# Fitting an antibody to transcription factor IIB

How does an antibody grip a surface where greasy side chains lie among glutamates, glutamines and arginines? It must cover the nonpolar patches without leaving their polar neighbours short of partners. That is the problem posed by our site on transcription initiation factor IIB from Natrialbaceae.

Target sequence: MNTELELPIPVPRPQNVLPRLATTLEVPNEVRYRALEVADLAEKTRITIGRHPHGVAAACLYIAAQELGQQLTQRVIADVAGISATTLRTHRTVLLEALNDREVEH

Starting antibody Fv: VH: QVQLVQSGAEVKKPGSSVKVSCKASGGTFDNDMISWVRQAPGQGLEWMGRIFLDLDRINYAQKFQGRVTITADKSTSTAYMELSSLRSEDTAVYYCARYTPVPRRYISTYVMDVWGQGTAVTVSS VL: DIQMTQSPSSLSASVGDRVTITCRASQSVGKFLSWYQQKPGKAPKLLIYAASNLLSGVPSRFSGSGSGTDFTLTITSLQPEDFATYYCQQYSVRSDTFGQGTKVEIK

Predicted complex (target, then binder):
């Protein structure tokens, strides 16, 4: 996979943060692709407005990993993303509610 | 060691429903992933769905969407699979299977290596 | 759903033979593929995960290889206890699928 990074508008999107986190955490490509799908859905449903982009990206990776039979330790992903464990759990909850209200395409 | 004990064999009439239980022991149930897999006589394995207790989410195989309901009761460490509108083609052995993590530095792989004994369901007139 | 096709559907072999079973996916599954062994009346037993990783306690005569769409399970020197049906399973997407199975019979 080679996704050209868009130059960020002044506030980075979770999709711009997610690839670096995935690489650092040694996440398989299949998990990374699914996490980007979750991030896109989150953006479309506007649940990410006003939220920490690193928190959203970390939560997307956590959910995607587990869906594909992989487990990221919450403490480790929070440390790598530079957020608190509480921030990770909060964003995870918000994303899961959005996903439960509608199926993520693909 | 984790063990999965399933409910006993059932004989059902077409059009009815069946609910198979799968009780886990040893370890916590809160973070478990449980799959349901069936096998008709002389046939191969067929994945039906998976519940992610940590995510409070369920994925169903497209073939069973609308007829299968997978649930869990954390207080009793029991997962359930309910299949409705039964037909003779639903005659099969139904298995539950639990995922176990294989540890790694940052990310662990879950493997489906703990299986229940199977529950025979026969659908006949 | 991703379709998984195994070849052959069955084979006959003798103790000591080298046996090769293939599994083909309808689209790439990366390395998200497992192999199972099943004997009559028993639940499936996991042998290999992530295409090539042997589960602890599984004999070293079993090996797996491949990535993407084409995968192989190999048994080097078939033993009497290896006569069984073998299944591949992909888990690269939210919906798992098994291959139709390969029955390994005594010649």
């Amino acid at each position: 996979m080679n996704t050209e990074l868009e130059l960020p508008i002044p506030v980075p999107r979770p999709q711009n943060v997610l690839p670096r986190l995935a690489t650092t955490l040694e996440v398989p490509n299949e998990v990374r692709y699914r996490a980007l799908e979750v991030a896109d859905l989150a953006e479309k449903t506007r649940i990410t407005i006003g939220r920490h982009p690193h928190g959203v990206a970390a939560a997307c990776l956590y959910i995607a990993a587990q869906e594909l039979g992989q487990q990221l330790t919450q403490r480790v992903i929070a440390d790598v993303a530079g957020i608190s464990a509480t921030t990770l759990r909060t964003h995870r909850t918000v994303l899961l509610e959005a996903l439960n209200d509608r199926e993520v395409e693909h | 060691q984790v063990q999965l004990v399933q409910s006993g064999a059932e004989v059902k009439k077409p059009g009815s429903s069946v609910k198979v239980s799968c009780k886990a022991s040893g370890g916590t149930f809160d973070n478990d992933m449980i799959s349901w897999v069936r096998q008709a006589p002389g046939q191969g394995l067929e994945w039906m769905g998976r519940i992610f207790l940590d995510l409070d989410r369920i994925n169903y195989a497209q073939k069973f969407q609308g007829r299968v309901t997978i649930t869990a009761d954390k207080s009793t460490s029991t997962a359930y699979m309910e299949l409705s509108s039964l037909r003779s083609e639903d005659t099969a052995v139904y298995y539950c299977a639990r995922y176990t993590p294989v540890p790694r530095r940052y990310i662990s792989t879950y493997v489906m290596d703990v299986w229940g004994q199977g529950t025979a369901v026969t659908v006949s007139s | 759903d991703i379709q998984m096709t195994q070849s052959p559907s069955s084979l006959s072999a003798s103790v000591g033979d080298r046996v090769t079973i293939t599994c083909r996916a309808s689209q790439s599954v990366g390395k998200f593929l497992s192999w199972y062994q099943q004997k009559p009346g028993k639940a499936p037993k996991l042998l290999i995960y992530a295409a090539s990783n042997l589960l602890s306690g599984v004999p070293s005569r079993f090996s797996g290889s491949g990535s993407g769409t084409d995968f192989t399970l190999t048994i080097t020197s078939l033993q009497p206890e290896d006569f069984a049906t073998y299944y591949c399973q992909q888990y690269s997407v939210r919906s798992d699928t098994f291959g139709q199975g390969t029955k390994v019979e005594i010649k």

Every effect we discuss is a computed estimate from a predicted structure, and none has been confirmed by experiment. H: and L: mark heavy- and light-chain residues, numbered sequentially along each chain; unprefixed residues are the target's. Each step is compared with the working design, the best so far.

## Tyrosine in place of L:Phe32

We begin with tyrosine in place of L:Phe32, and the predicted effect is negative. In CDR-L1, phenylalanine rests against Pro28, Glu30, Leu68 and Gln70. With tyrosine, the model finds no reliable arrangement of the complex. Perhaps the added hydroxyl lacks room or a partner. Phenylalanine stays.

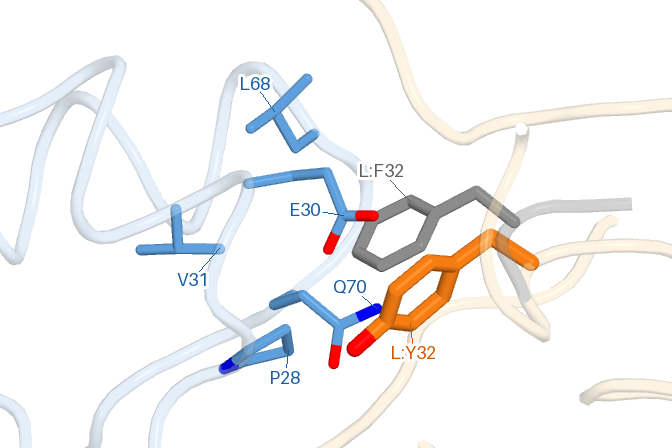
Tyrosine in place of L:Phe32 near Pro28, Glu30, Val31, Leu68 and Gln70, with the old side chain gray, the new one orange and target residues blue. Each close-up shows one of several predicted models, with close polar atoms joined by dashes; only those that persist from model to model count as bonds in the text.

## Glutamate in place of H:Arg50

Glutamate in place of H:Arg50 is predicted to destabilize the complex severely. This CDR-H2 arginine only grazes Glu67, yet the variant's placement becomes uncertain. Reversing the charge plausibly sets one carboxylate against another, so we keep arginine.

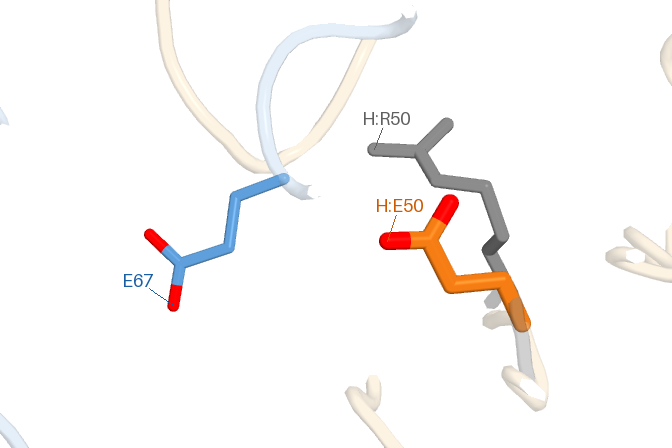
Glutamate in place of H:Arg50 near Glu67, with the variant overlaid on the earlier pose.

## Leucine in place of H:Thr109

Leucine in place of H:Thr109, in CDR-H3, brings a large predicted loss. Threonine lies against Gln70 and hydrogen-bonds to it. Leucine is bulkier and has no hydroxyl, and either difference could matter; without a dependable pose, we cannot say which. Threonine remains.

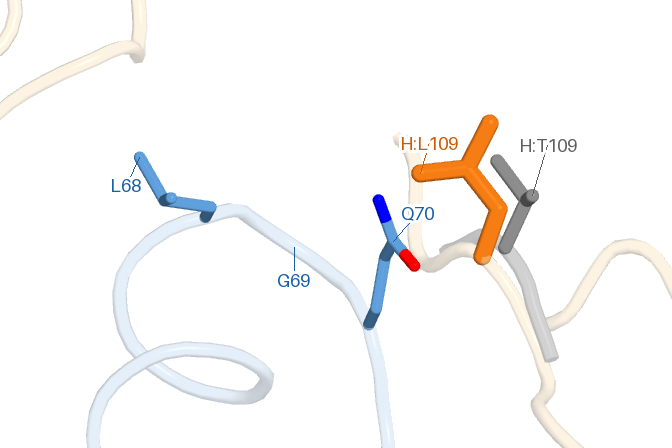
Leucine in place of H:Thr109, shown with Leu68, Gly69 and Gln70.

## Isoleucine in place of H:Phe52

Isoleucine in place of H:Phe52 is superior by the score. Both side chains sit against Gln66 and Glu67, so the contacts don't explain the difference. A smaller, branched group may simply fit this part of CDR-H2 better. Isoleucine enters the working design.

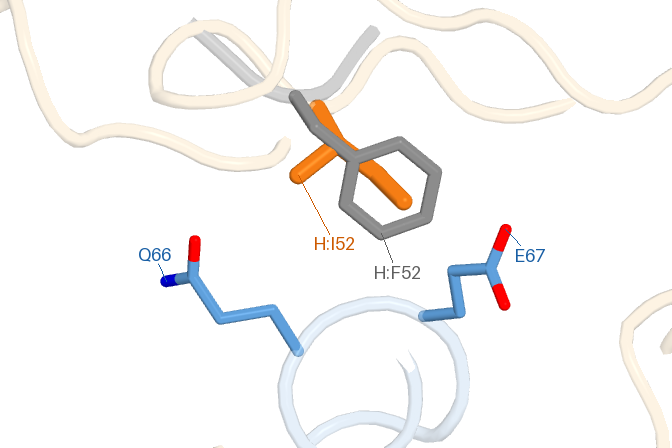
Isoleucine in place of H:Phe52 beside Gln66 and Glu67.

## Asparagine in place of L:Val29

With asparagine in place of L:Val29, predicted binding is essentially unchanged. Valine brushes Glu30, while asparagine brushes Leu68 as well. Packing shifts elsewhere, with L:Val93 replacing L:Arg94 against Arg34, for example, but to no net benefit. We retain valine.

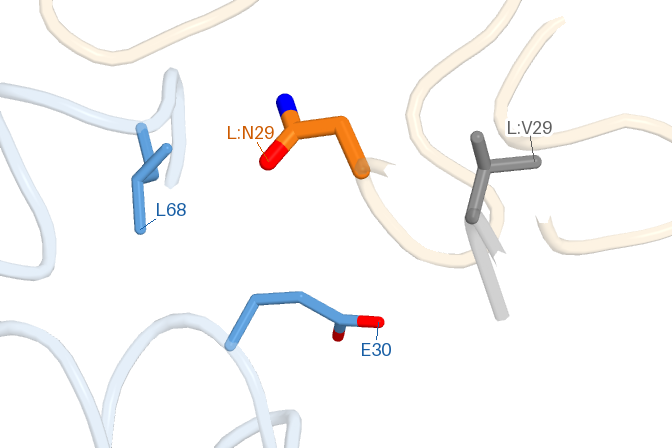
Asparagine in place of L:Val29 near Glu30 and Leu68.

## Serine in place of H:Asp54

For serine in place of H:Asp54, the predicted effect is neutral. Aspartate makes a salt bridge with Arg92, hydrogen-bonds to Tyr62 and leans on Gln66. Serine gives up the bridge and the Tyr62 bond, but hydrogen-bonds to Gln66 and preserves a backbone hydrogen bond with Arg92. Salt bridges carry a cost in displaced water, which may be why this one seems dispensable. Aspartate stays.

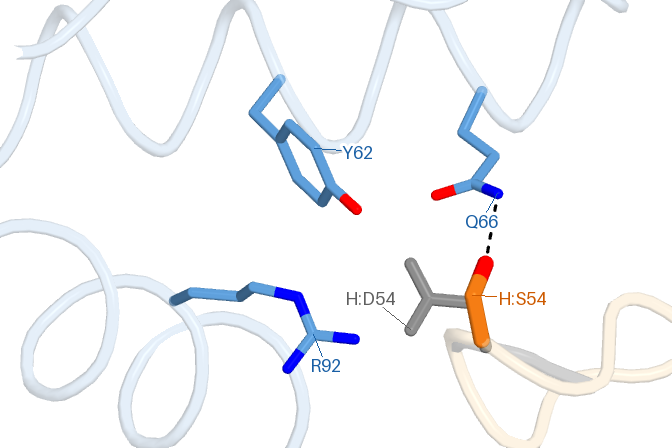
Serine in place of H:Asp54 among Tyr62, Gln66 and Arg92.

## Asparagine in place of H:Leu55

Next door, asparagine in place of H:Leu55 is predicted to diminish binding sharply. Leucine nestles against Ile63, Gln66 and Leu96, a largely nonpolar helical patch. An amide probably loses its water there for little return, and the model no longer places the antibody with confidence. We discard it.

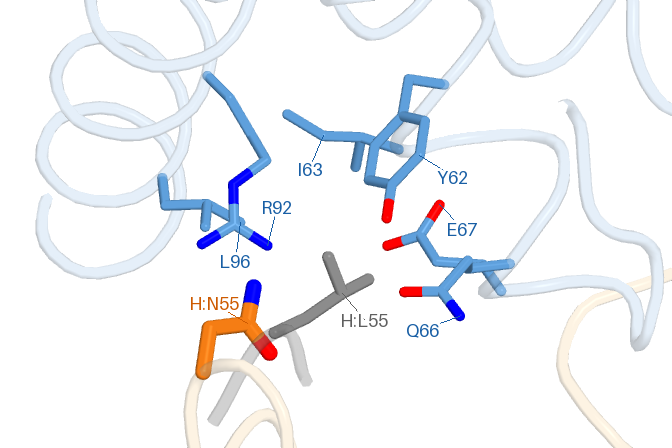
Asparagine in place of H:Leu55, overlaid on the earlier pose with Tyr62, Ile63, Gln66, Glu67, Arg92 and Leu96.

## Aspartate in place of H:Leu55

Aspartate in place of H:Leu55 is inferior by the score. It still meets Leu96 but lets go of Ile63 and Gln66, while H:Ile52 leaves Glu67 and H:Arg57 leaves Leu99. Both polar replacements suggest that this patch needs a hydrocarbon, though the contacts don't tell us why aspartate costs less. Leucine stays.

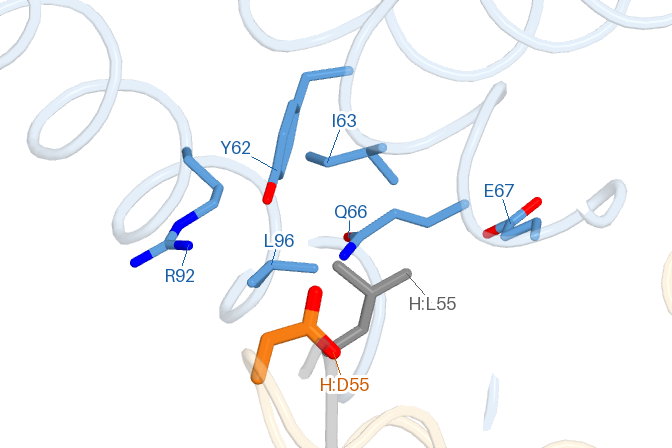
Aspartate in place of H:Leu55 with Tyr62, Ile63, Gln66, Glu67, Arg92 and Leu96.

## Arginine in place of H:Met33

Arginine in place of H:Met33 is predicted to stabilize the complex. From CDR-H1, methionine scarcely reaches Gln66 and Gly69. Arginine hydrogen-bonds to the backbone of Gln66 and Glu67, and H:Pro101 now settles against Gln71. The target helix ends here, and carbonyls at a helix end make good partners for a positive hydrogen-bond donor, which likely explains the gain. We carry arginine forward.

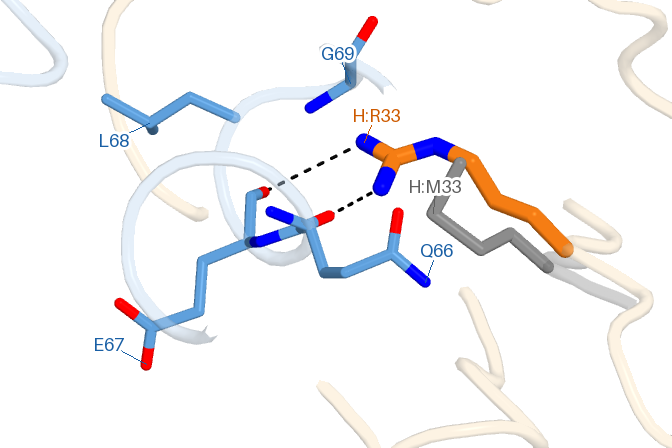
Arginine in place of H:Met33 beside Gln66, Glu67, Leu68 and Gly69.

## Tyrosine in place of H:Arg104, arginine in place of L:Val29

Together, tyrosine in place of H:Arg104 and arginine in place of L:Val29 leave the score about level. H:Arg104 skims Gln70, whereas tyrosine finds no lasting partner. L:Arg29, like valine, just touches Glu30, and adds a glancing contact with Leu68. L:Val93 takes over packing against Arg34 and Glu67 from L:Arg94. Both mutated positions look peripheral, though opposing effects could cancel. Neither mutation is kept.

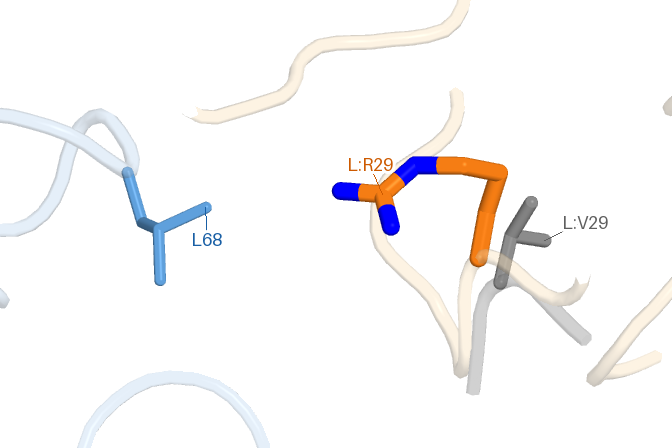
Arginine in place of L:Val29, shown with Leu68.

## Arginine in place of H:Ser108

A predicted loss follows from arginine in place of H:Ser108. Serine's backbone hydrogen-bonds to that of Gln71. Arginine preserves this and adds packing and further hydrogen bonding to Gln71, so the contacts don't account for the outcome. Immobilizing a long, charged side chain may cost more than it returns. We keep serine.

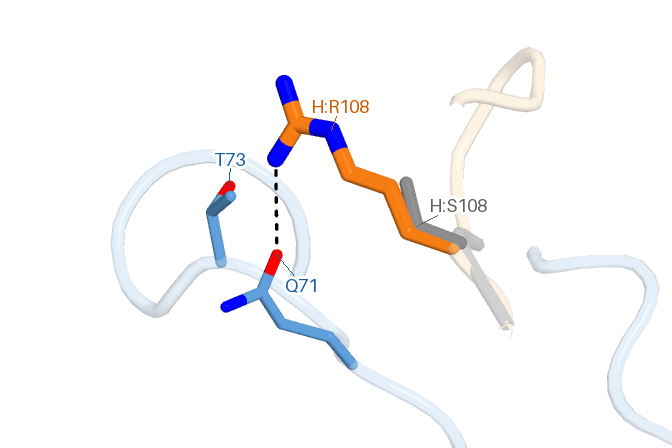
Arginine in place of H:Ser108 near Gln71 and Thr73.

## Threonine in place of H:Pro101, glutamine in place of L:Val93

Threonine in place of H:Pro101, combined with glutamine in place of L:Val93, is predicted to boost binding. Proline presses against Gln71, while threonine only grazes it; in CDR-L3, valine and glutamine alike just reach Leu68. Elsewhere, H:Tyr110 gains packing against Gln66, but H:Asp54 loses a hydrogen bond to Gln66 and H:Thr109 its packing against Gln70. These trades offer no clear explanation, and we cannot credit either mutation alone. Both join the working design.

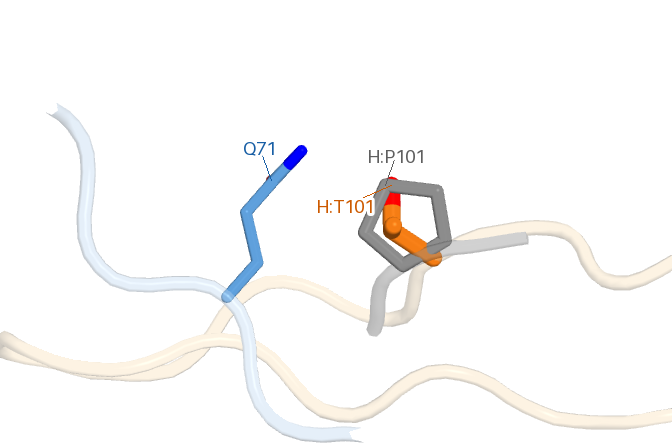
Threonine in place of H:Pro101 near Gln71.

## Leucine in place of H:Tyr110

Leucine in place of H:Tyr110 makes little predicted difference. Tyrosine hydrogen-bonds to Gln66 and Gln71 and spreads across Gln66, Gly69, Gln70 and Gln71. Leucine retains only the packing against Gly69 and Gln71 and the backbone-to-backbone bond with Gly69. That may be enough, or H:Asp54 may compensate by regaining its bond to Gln66. Tyrosine remains.

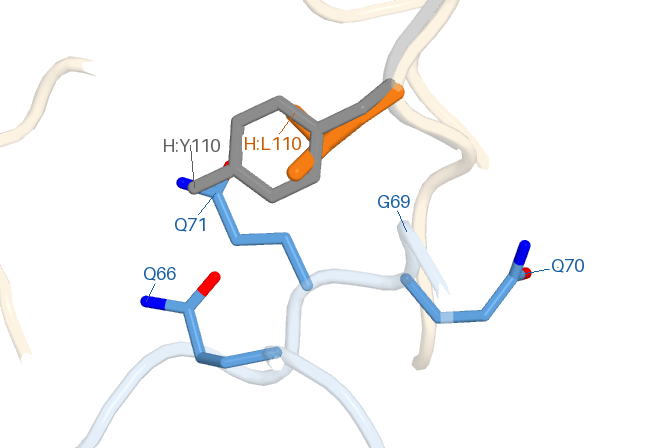
Leucine in place of H:Tyr110 with Gln66, Gly69, Gln70 and Gln71.

## Asparagine in place of H:Asp113, arginine in place of L:Lys31

Pairing asparagine in place of H:Asp113 with arginine in place of L:Lys31 yields neither a predicted gain nor a loss. Neither heavy-chain residue holds a steady contact with the target, nor does the lysine, and arginine merely brushes Glu30. We adopt neither mutation.

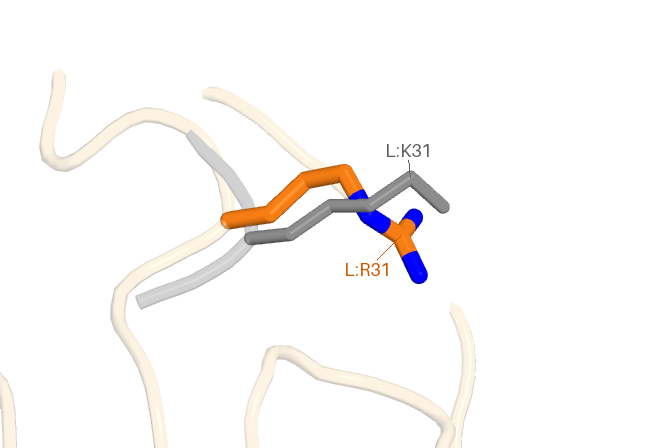
Arginine in place of L:Lys31, with no target residue close enough to draw.

## Arginine in place of L:Lys31

On its own, arginine in place of L:Lys31 is about equal by the score. It again makes fleeting contact with Glu30 where lysine has no regular partner. This suggests that the preceding pair hid no large opposing effects. Lysine stays.

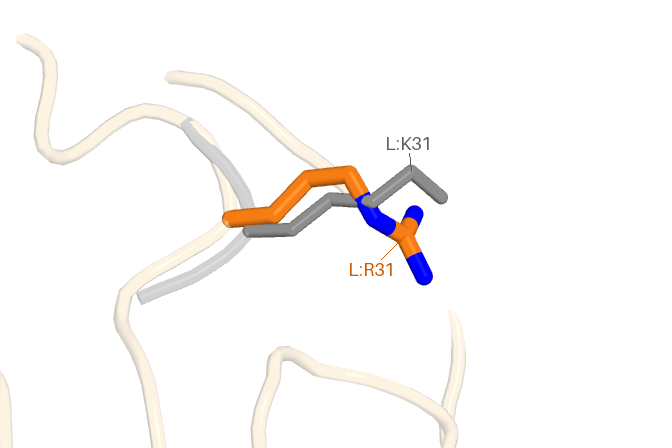
Arginine in place of L:Lys31 as a single mutation, with no target residue near enough to show.

## What this target asks of a binder

The best design carries H:Arg33, H:Ile52, H:Thr101 and L:Gln93. It is far superior to the start by the score, and its interface is confidently predicted.

Final design: VH: QVQLVQSGAEVKKPGSSVKVSCKASGGTFDNDRISWVRQAPGQGLEWMGRIILDLDRINYAQKFQGRVTITADKSTSTAYMELSSLRSEDTAVYYCARYTTVPRRYISTYVMDVWGQGTAVTVSS VL: DIQMTQSPSSLSASVGDRVTITCRASQSVGKFLSWYQQKPGKAPKLLIYAASNLLSGVPSRFSGSGSGTDFTLTITSLQPEDFATYYCQQYSQRSDTFGQGTKVEIK

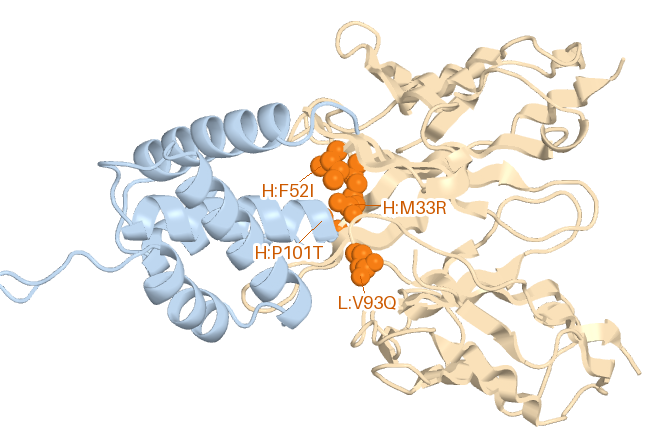
The final complex, with the target pale blue, the binder pale orange and side chains that differ from the start as orange spheres.

The predictions favor nonpolar side chains of the right shape: H:Leu55 on Ile63 and Leu96, H:Ile52 against Glu67, and L:Phe32 over Pro28 and Leu68. They also favor positive charge around the helix end, where H:Arg33 bonds to the backbone of Gln66 and Glu67, H:Arg50 is best left in place, and the unvaried H:Arg57 pairs with Glu67 and Glu103.

Along the loop from Gly69 to Gln71, the model favors backbone pairing through H:Ser108 and H:Tyr110, with a small polar side chain, H:Thr109, bonding to Gln70. It tolerates serine in place of H:Asp54 and leucine in place of H:Tyr110, and favors H:Thr101 and L:Gln93 as a pair.

The predictions advise against polar residues on the Ile63–Leu96 patch, an acid facing Glu67, a hydroxyl on L:Phe32, and bulky replacements for H:Ser108 or H:Thr109. On this surface, added contacts alone do not guarantee better predicted binding.